# Reading a minibinder's interface with a MobA-like protein

The starting design is an 84-residue minibinder that lays two helices, and the loop joining them, against a MobA-like NTP transferase domain-containing protein from Bacillales.

Starting binder: HRSPANQLLAEAMEFFREILAEMIDAEISADQIREQWRNFKMQVKILAKAKDDVDWREFERDLRELERETERETREHEREMARR

Target: MEAIVLAAGYSSRANAFKMTLPMGQMSVLEQTISKFEGLCSRVIVIAGFQAEIIQEEIAKIISKNSYSFHIKFVYNENFNQGMFHSIQKGCNEVNAPTFFITPGDCPLVKKETVQLLAKHKGDVVIPSFDYKGGHPIKLSSEVKQKILETNPESNLRMVLGGYEKQYMNVDDAGVLMDVDTPEDYRKAIDYNKALNFSK

Backbone model:
Amino acid sequence: MEAIVLAAGYSSRANAFKMTLPMGQMSVLEQTISKFEGLCSRVIVIAGFQAEIIQEEIAKIISKNSYSFHIKFVYNENFNQGMFHSIQKGCNEVNAPTFFITPGDCPLVKKETVQLLAKHKGDVVIPSFDYKGGHPIKLSSEVKQKILETNPESNLRMVLGGYEKQYMNVDDAGVLMDVDTPEDYRKAIDYNKALNFSK
Amino acid sequence: HRSPANQLLAEAMEFFREILAEMIDAEISADQIREQWRNFKMQVKILAKAKDDVDWREFERDLRELERETERETREHEREMARR
Repeated sequence: MEAIVLAAGYSSRANAFKMTLPMGQMSVLEQTISKFEGLCSRVIVIAGFQAEIIQEEIAKIISKNSYSFHIKFVYNENFNQGMFHSIQKGCNEVNAPTFFITPGDCPLVKKETVQLLAKHKGDVVIPSFDYKGGHPIKLSSEVKQKILETNPESNLRMVLGGYEKQYMNVDDAGVLMDVDTPEDYRKAIDYNKALNFSK
Repeated sequence: HRSPANQLLAEAMEFFREILAEMIDAEISADQIREQWRNFKMQVKILAKAKDDVDWREFERDLRELERETERETREHEREMARR
């Protein structure tokens, strides 16, 4: 399997900075990427606004030599045209029959949840907690092709509307948690310590 | 009063002040905090250059003030961690 990690956001002035914030012995971004160890052969990181910050962080992660997957850095020069363009950029890099998509600021999903998603059948598989769908999502190569054929001004929700969504109920609030505000960061640090005894 | 660009830049700097406090409370190391300052400084300068209504004297003054504040709080944090 392969994973697309979206780190190209422009809607927040501090998006690249937020993903480099420390969480235990890793950054927010590395925590997000690490969940694919043992499941993915390749992780594709799509960067945009202030991509240099993300590129430097990826270089640090690679230098640790801690993961079996290859990390591919991809710059989306059209990052300001919306998230769907970044998703299409990532889909162009995917060769696997199934793959994950997640935002780079979602560091709190349990690895066990990602393992369950990897085994779940369906063209569109979405983890659910407390009646809400979260991340990462898992897509088939059929959905990839539809994404690539769709007008760049569309969005992922529109494409997925043509498919039956498989909601996988999980006991993992982390599928709903991102790091956007200072309050989110504090909550994420505390939550991560409880899960992993902090590294 | 401030231009729209300078208000936005001030909000970004206030965000960093709040993050700094959270990093200190979480006992993040002084070296990691200094790295986060460098990342933030780069990002906010790029943001300022993308705007066409920046009062650069005000921006650079505010940024220098935040830098001095960050260095002071990081050194205090470093000393406090060394005492334990």

The binder's first helix runs past the target's Pro182, Tyr185 and Arg186, and its loop rests on target Pro22. The second helix crosses target Thr20 on its way to Ile53, Gln50 and Phe49. Both helices meet the target's Phe17.

Every structure here, like every gain, loss or lack of effect, is a computed estimate rather than a measurement. Each trial alters the baseline, the best binder so far.

## Around target Pro22 and Phe49

Binder Ile28 leans on target Pro22 from the loop. What happens when p.Ile28Val trims it by one carbon? Predicted binding is essentially unchanged, and the baseline keeps isoleucine. Valine still reaches Pro22, which suggests that the extra carbon contributes little.

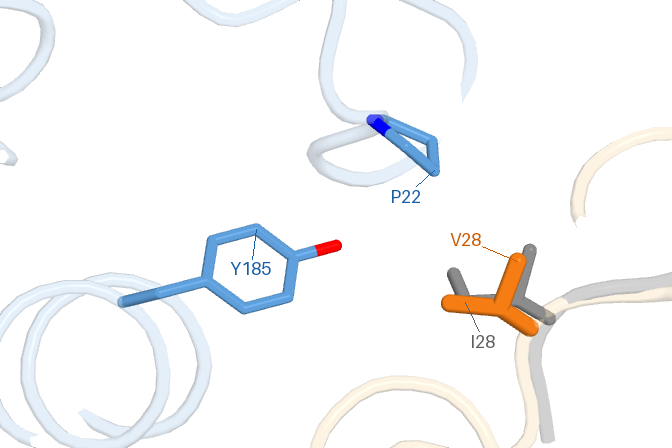
The change p.Ile28Val near target Pro22 and Tyr185, with the old side chain in gray, the new one in orange and target residues in blue. Only one of the repeated predictions is pictured each time, with dashes for its possible hydrogen bonds; the description keeps to bonds found in a majority of the models.

On the second helix, binder Leu47 lies against target Phe49. How does an aromatic ring fare there, in p.Leu47Tyr? The modelled interaction gets weaker, so leucine stays. Tyrosine touches Phe49 too, and the contacts alone do not explain the loss.

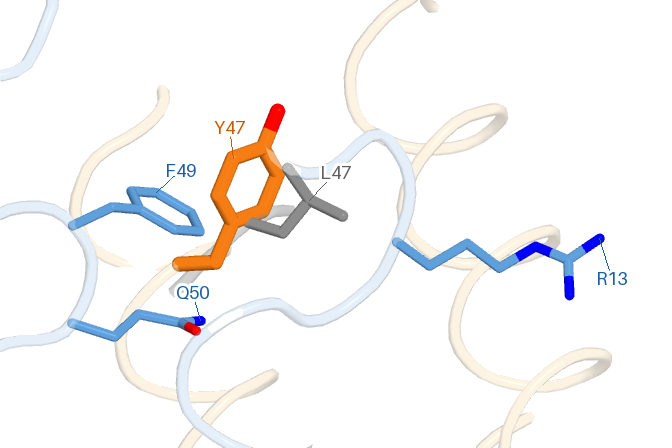
The site of p.Leu47Tyr, with target Arg13, Phe49 and Gln50.

Binder Met23 also contacts target Pro22. What does p.Met23Tyr do? It brings a predicted loss and is set aside. The tyrosine cannot be placed reliably, so any reason is tentative, but a rigid ring may fit less readily than flexible methionine.

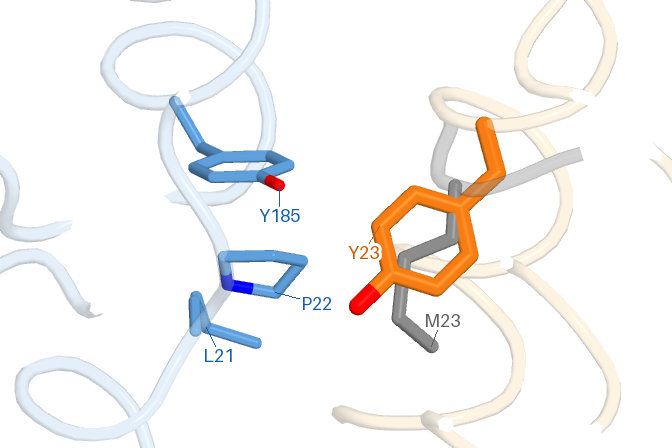
The change p.Met23Tyr beside target Leu21, Pro22 and Tyr185.

Binder Gln36 touches target Phe17, Leu21 and Pro22, and hydrogen-bonds to the side chain and backbone of Thr20. What follows if p.Gln36Ile makes it hydrophobic? Predicted binding stays about level, and the baseline stands. Isoleucine retains only Phe17 and Pro22, and binder Asn39 loses its own bond to Thr20. Apparently the glutamine's hydrogen bonds offer little net advantage over a nonpolar contact.

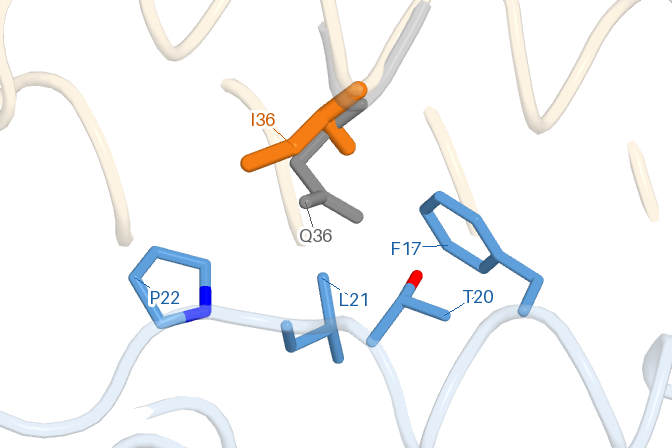
The change p.Gln36Ile among target Phe17, Thr20, Leu21 and Pro22.

And if p.Gln36Ala cuts that same glutamine, with its bonds to target Thr20, down to a methyl group? The result is a large predicted gain, and Ala36 enters the baseline. Alanine only grazes target Phe17 and Pro22, but contacts appear elsewhere: binder Met23 meets target Tyr185, binder Gln32 meets Pro22, and the backbone of binder Ala26 hydrogen-bonds to target Lys193. A small residue probably lets the surfaces settle together in a way that neither glutamine nor isoleucine allows.

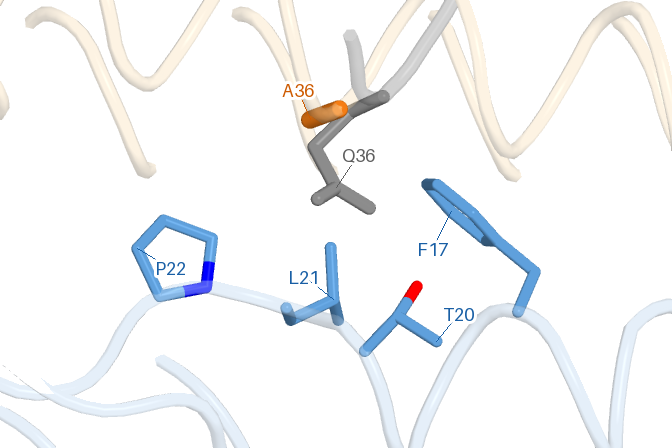
The change p.Gln36Ala among target Phe17, Thr20, Leu21 and Pro22.

## The target's stretch from Ser12 to Thr20

Binder Asn39 hydrogen-bonds to target Thr20. How does a shorter polar residue compare, in p.Asn39Ser? Predicted binding is reduced, and asparagine is retained. Serine scarcely reaches Thr20, while binder Phe16 loses target Phe17 and binder Gln43 loses a bond to the backbone of target Arg13. Asparagine seems to supply the length that this hydrogen bond needs.

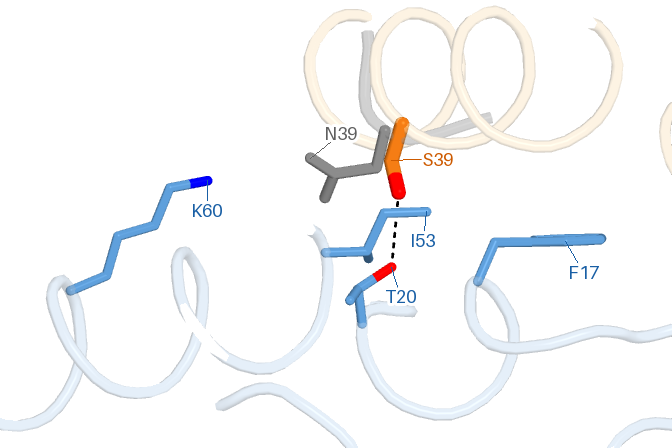
A view of p.Asn39Ser with target Phe17, Thr20, Ile53 and Lys60.

Binder Ala12 just brushes target Arg13, and binder Arg38 sits near another positive charge, target Lys60. What comes of p.Ala12Gln/p.Arg38His? There is no clear predicted effect, and neither change is kept. Gln12 hydrogen-bonds to the target backbone at Ser12 and Ala14, His38 lightly touches target Glu56, and binder Gln43 loses its bond to Arg13. New hydrogen bonds may gain little when they merely replace bonds to water.

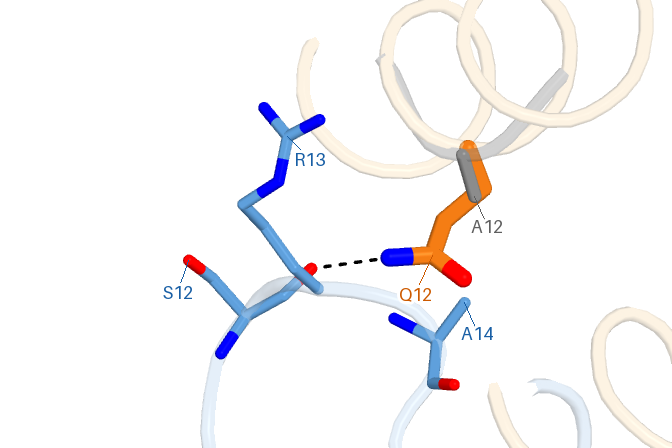
The change p.Ala12Gln beside target Ser12, Arg13 and Ala14.

Binder Phe16 meets target Phe17, one aromatic residue against another. Where does p.Phe16Asn leave the design? With a weaker modelled interaction, so the baseline holds. Asparagine makes only a glancing contact with Phe17, and is probably too short and too polar to cover that hydrophobic ring.

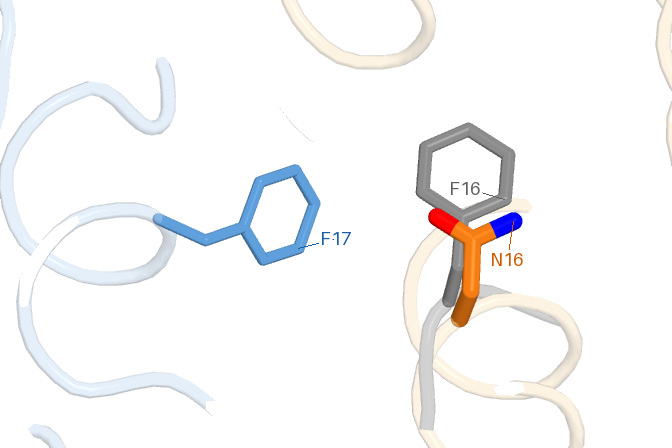
The change p.Phe16Asn opposite target Phe17.

## Target Lys18 and the helix bearing Tyr185

Binder Phe15 touches target Ala14, Phe17, Lys18, Thr181 and Pro182, while binder Glu22 touches Pro182 and forms a salt bridge with target Arg186. What is the effect of p.Phe15Glu/p.Glu22Val? Predicted binding is improved, and both changes join the baseline. Glu15 forms a salt bridge with Lys18 and keeps Pro182, Val22 lies against target Tyr185 and Arg186, and binder Ile46 picks up target Phe49. The new charge pair may help, as may the nonpolar contact with Tyr185, but the trial cannot apportion the credit.

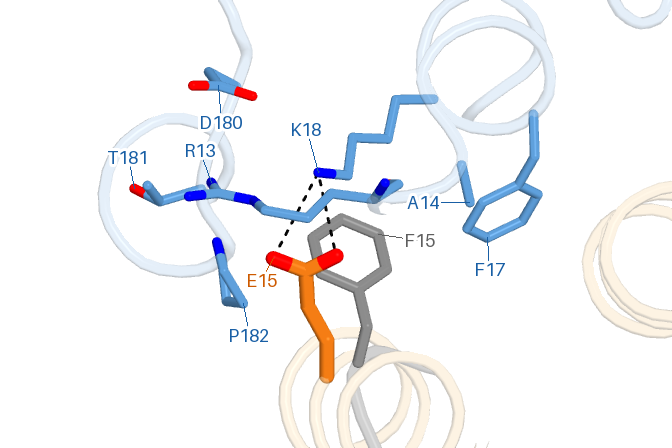
The change p.Phe15Glu, with target residues including Phe17, Lys18 and Pro182.

Binder Val22 now contacts target Tyr185 and Arg186, and binder Met23 spans target Pro22 and Tyr185. What if both become aromatic, through p.Val22Tyr/p.Met23Trp? A large predicted loss follows, and the pair is dropped. Tyr22 adds target Ile189, and Trp23 adds target Leu21 and a hydrogen bond to Tyr185. Yet binder Ile19 loses target Phe17, and binder Ala26 loses Ile189. One or both rings may prop the helix away from its seat.

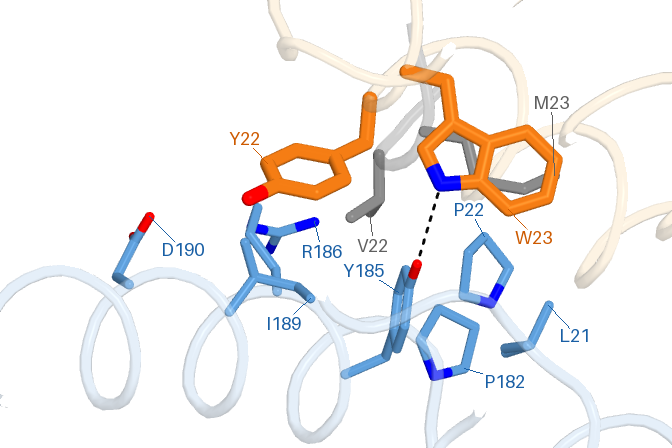
The changes p.Val22Tyr/p.Met23Trp near target Leu21, Pro22, Tyr185, Arg186 and Ile189.

## Between target Phe17 and Ile53

Binder Met42 rests against target Glu52 and Ile53. What does a positive charge do here, in p.Met42Arg? The modelled interaction is about as strong as before, and methionine remains. Arginine gives up those contacts for a salt bridge with target Glu56, apparently an even trade.

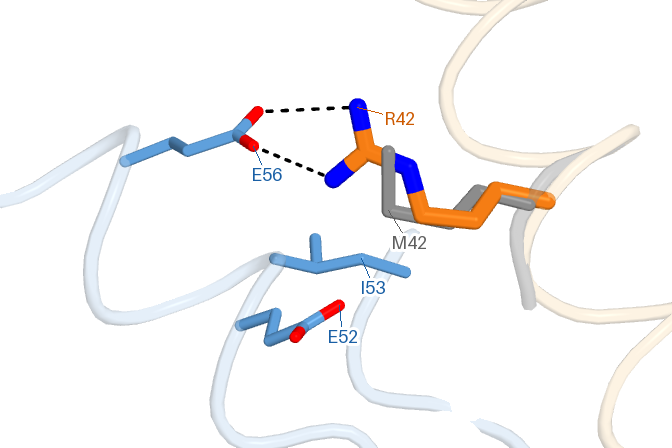
The change p.Met42Arg facing target Glu52, Ile53 and Glu56.

In this baseline, binder Ala12 has no consistent partner, and binder Ala36 skims target Phe17 and Leu21. How does p.Ala12Gly/p.Ala36Thr fare? It leaves predicted binding about unchanged, and both alanines stay. Gly12 likewise finds no lasting contact, while Thr36 sits against Phe17. Threonine is smaller than glutamine or isoleucine and may still be compact enough for the site.

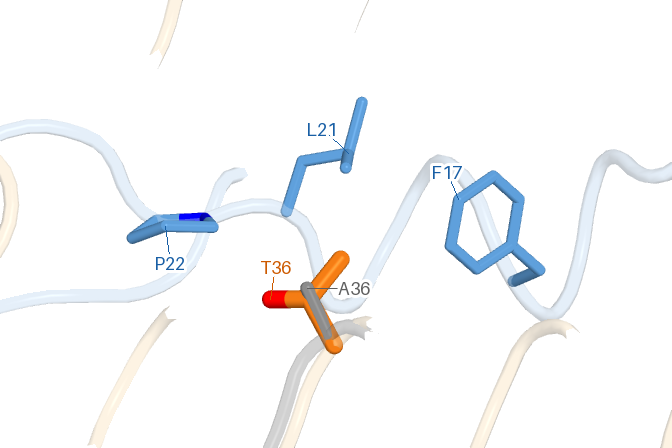
The change p.Ala36Thr next to target Phe17, Leu21 and Pro22.

Binder Gln43 hydrogen-bonds to the target backbone at Ala14, Ala16 and Phe17, and also touches target Gln50 and Ile53. What happens with p.Gln43Ala? The modelled interaction gets stronger, and Ala43 is carried forward. Alanine still contacts Phe17, and the hydrogen bond from its backbone to Gln50 survives. Burying an amide means stripping away its water and fixing a flexible chain, and the glutamine's bonds may not have repaid that cost.

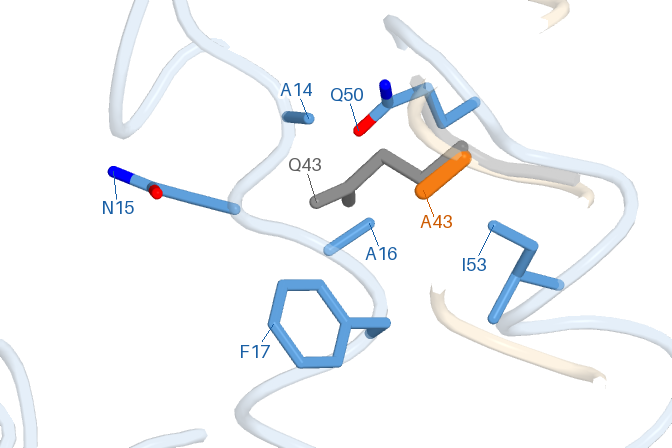
The change p.Gln43Ala, with target Ala14, Asn15, Ala16, Phe17, Gln50 and Ile53.

## Around target Pro182 and Phe17

Binder Glu15 pairs with target Lys18 and touches Pro182, while binder Ile28 lies on target Pro22. What results from p.Glu15Arg/p.Ile28Glu? Predicted binding is reduced, and the baseline takes neither change. Arg15 keeps Pro182 but lies close to the target's positive Arg13 and Lys18, and Glu28 still meets Pro22. Binder Ala26 and Ala43 lose target Ile189 and Phe17, respectively. Charge repulsion is a plausible cause, although a carboxylate against proline could also contribute.

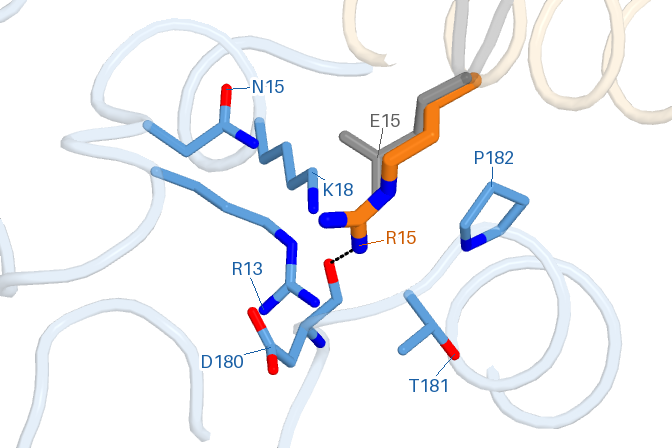
The change p.Glu15Arg, with target residues including Arg13, Lys18, Asp180 and Pro182.

Binder Glu18 contacts target Pro182, and binder Met42 contacts target Ile53. How does p.Glu18Gly/p.Met42Arg compare? Neither a gain nor a loss is predicted, so the baseline stands. Glycine has little contact with Pro182, though binder Val22 now reaches it. Arg42 keeps Ile53 and forms a salt bridge with target Glu56, again without evident benefit.

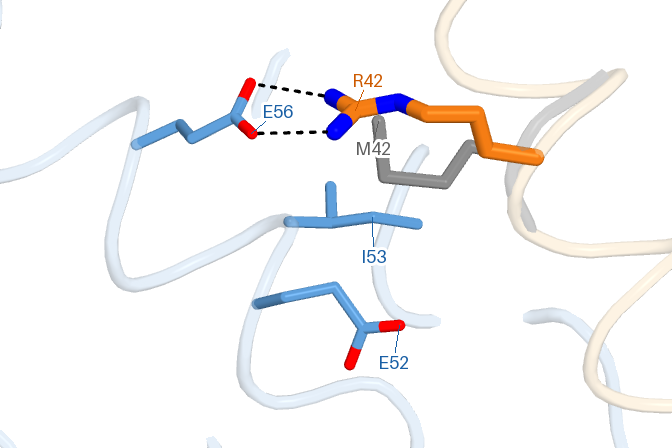
A view of p.Met42Arg with target Glu52, Ile53 and Glu56.

Suppose binder Glu18, beside target Pro182, keeps its charge but loses a carbon. What does p.Glu18Asp do? Predicted binding is much the same, and glutamate stays. Aspartate still touches Pro182, so the extra length appears unnecessary.

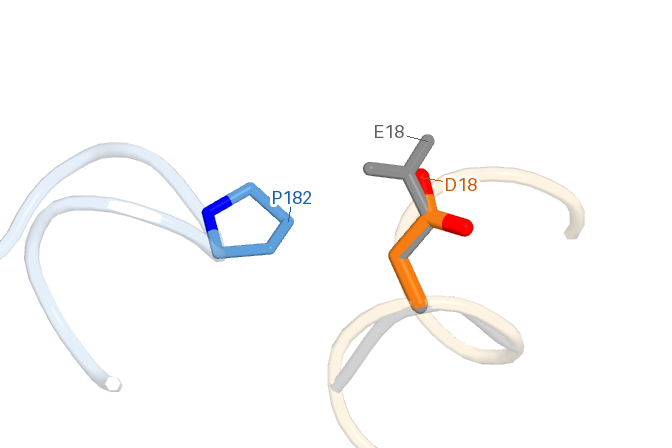
The change p.Glu18Asp beside target Pro182.

What about p.Glu18Gly alone, which removes the side chain resting on target Pro182? The modelled interaction holds steady, and the change is not adopted. Glycine again only brushes Pro182 as binder Val22 comes into contact with it. Taken together, these variants suggest that the side chain at binder position 18 matters little.

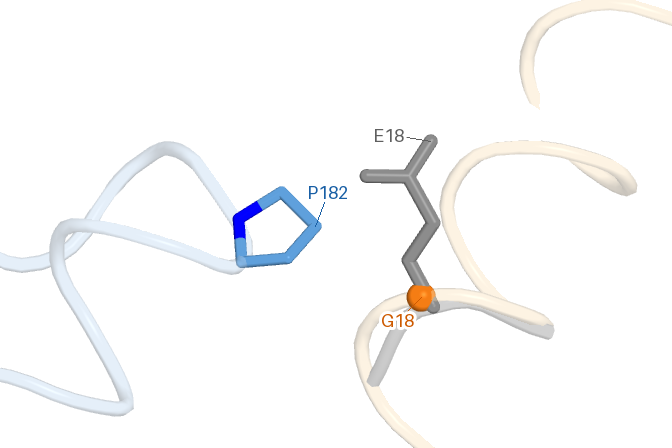
The change p.Glu18Gly beside target Pro182.

Binder Phe40 lies against target Phe17. What happens when p.Phe40Leu exchanges its ring for a branched chain? Predicted binding is effectively unchanged, and phenylalanine remains. Leucine maintains the contact, which suggests that a hydrophobic side chain suffices here without being aromatic.

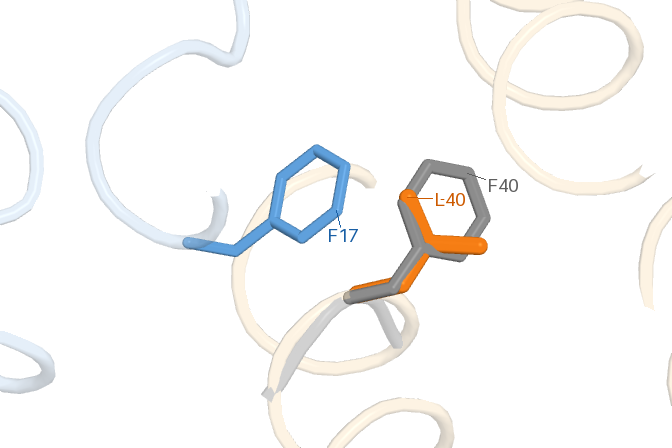
The change p.Phe40Leu opposite target Phe17.

## The interface as a whole

The best design overall carries p.Phe15Glu/p.Glu22Val/p.Gln36Ala/p.Gln43Ala. Its predicted binding is greatly improved over the start, and its interface is modelled with confidence.

Final binder: HRSPANQLLAEAMEEFREILAVMIDAEISADQIREAWRNFKMAVKILAKAKDDVDWREFERDLRELERETERETREHEREMARR

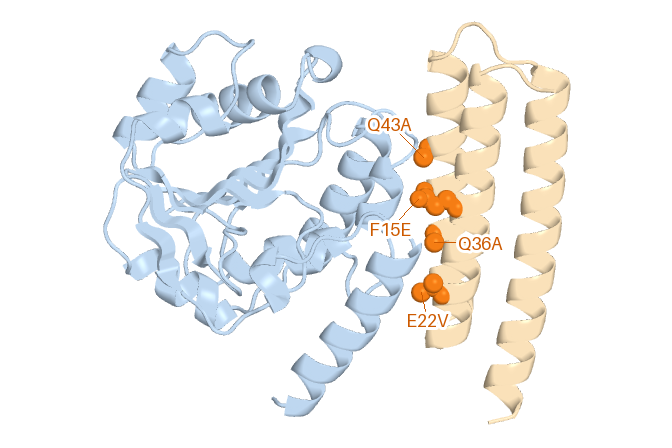
The final complex, with the target in pale blue, the binder in pale orange and the side chains that differ from the start as orange spheres.

The predictions favor a hydrophobic cover for target Phe17, supplied by binder Phe16, Ile19 and Phe40, with leucine tolerated at 40. Beside it they favor small residues: alanine at binder positions 36 and 43 outperforms glutamine despite the hydrogen bonds given up. Binder Met23 suits target Pro22 and Tyr185, and binder Leu47 suits target Phe49.

Among polar contacts, they favor binder Asn39 reaching target Thr20, and binder Glu15 facing target Lys18, the latter introduced only together with Val22. Binder positions 12, 18, 38 and 42 appear tolerant of the changes tried.

On the binder, the predictions argue against tyrosine at 23 or 47, large rings at 22 and 23 together, a small polar residue at 16, a shorter one at 39, and arginine at 15 combined with glutamate at 28. In these models, a close fit across the whole surface seems to matter more than extra contacts from any one side chain.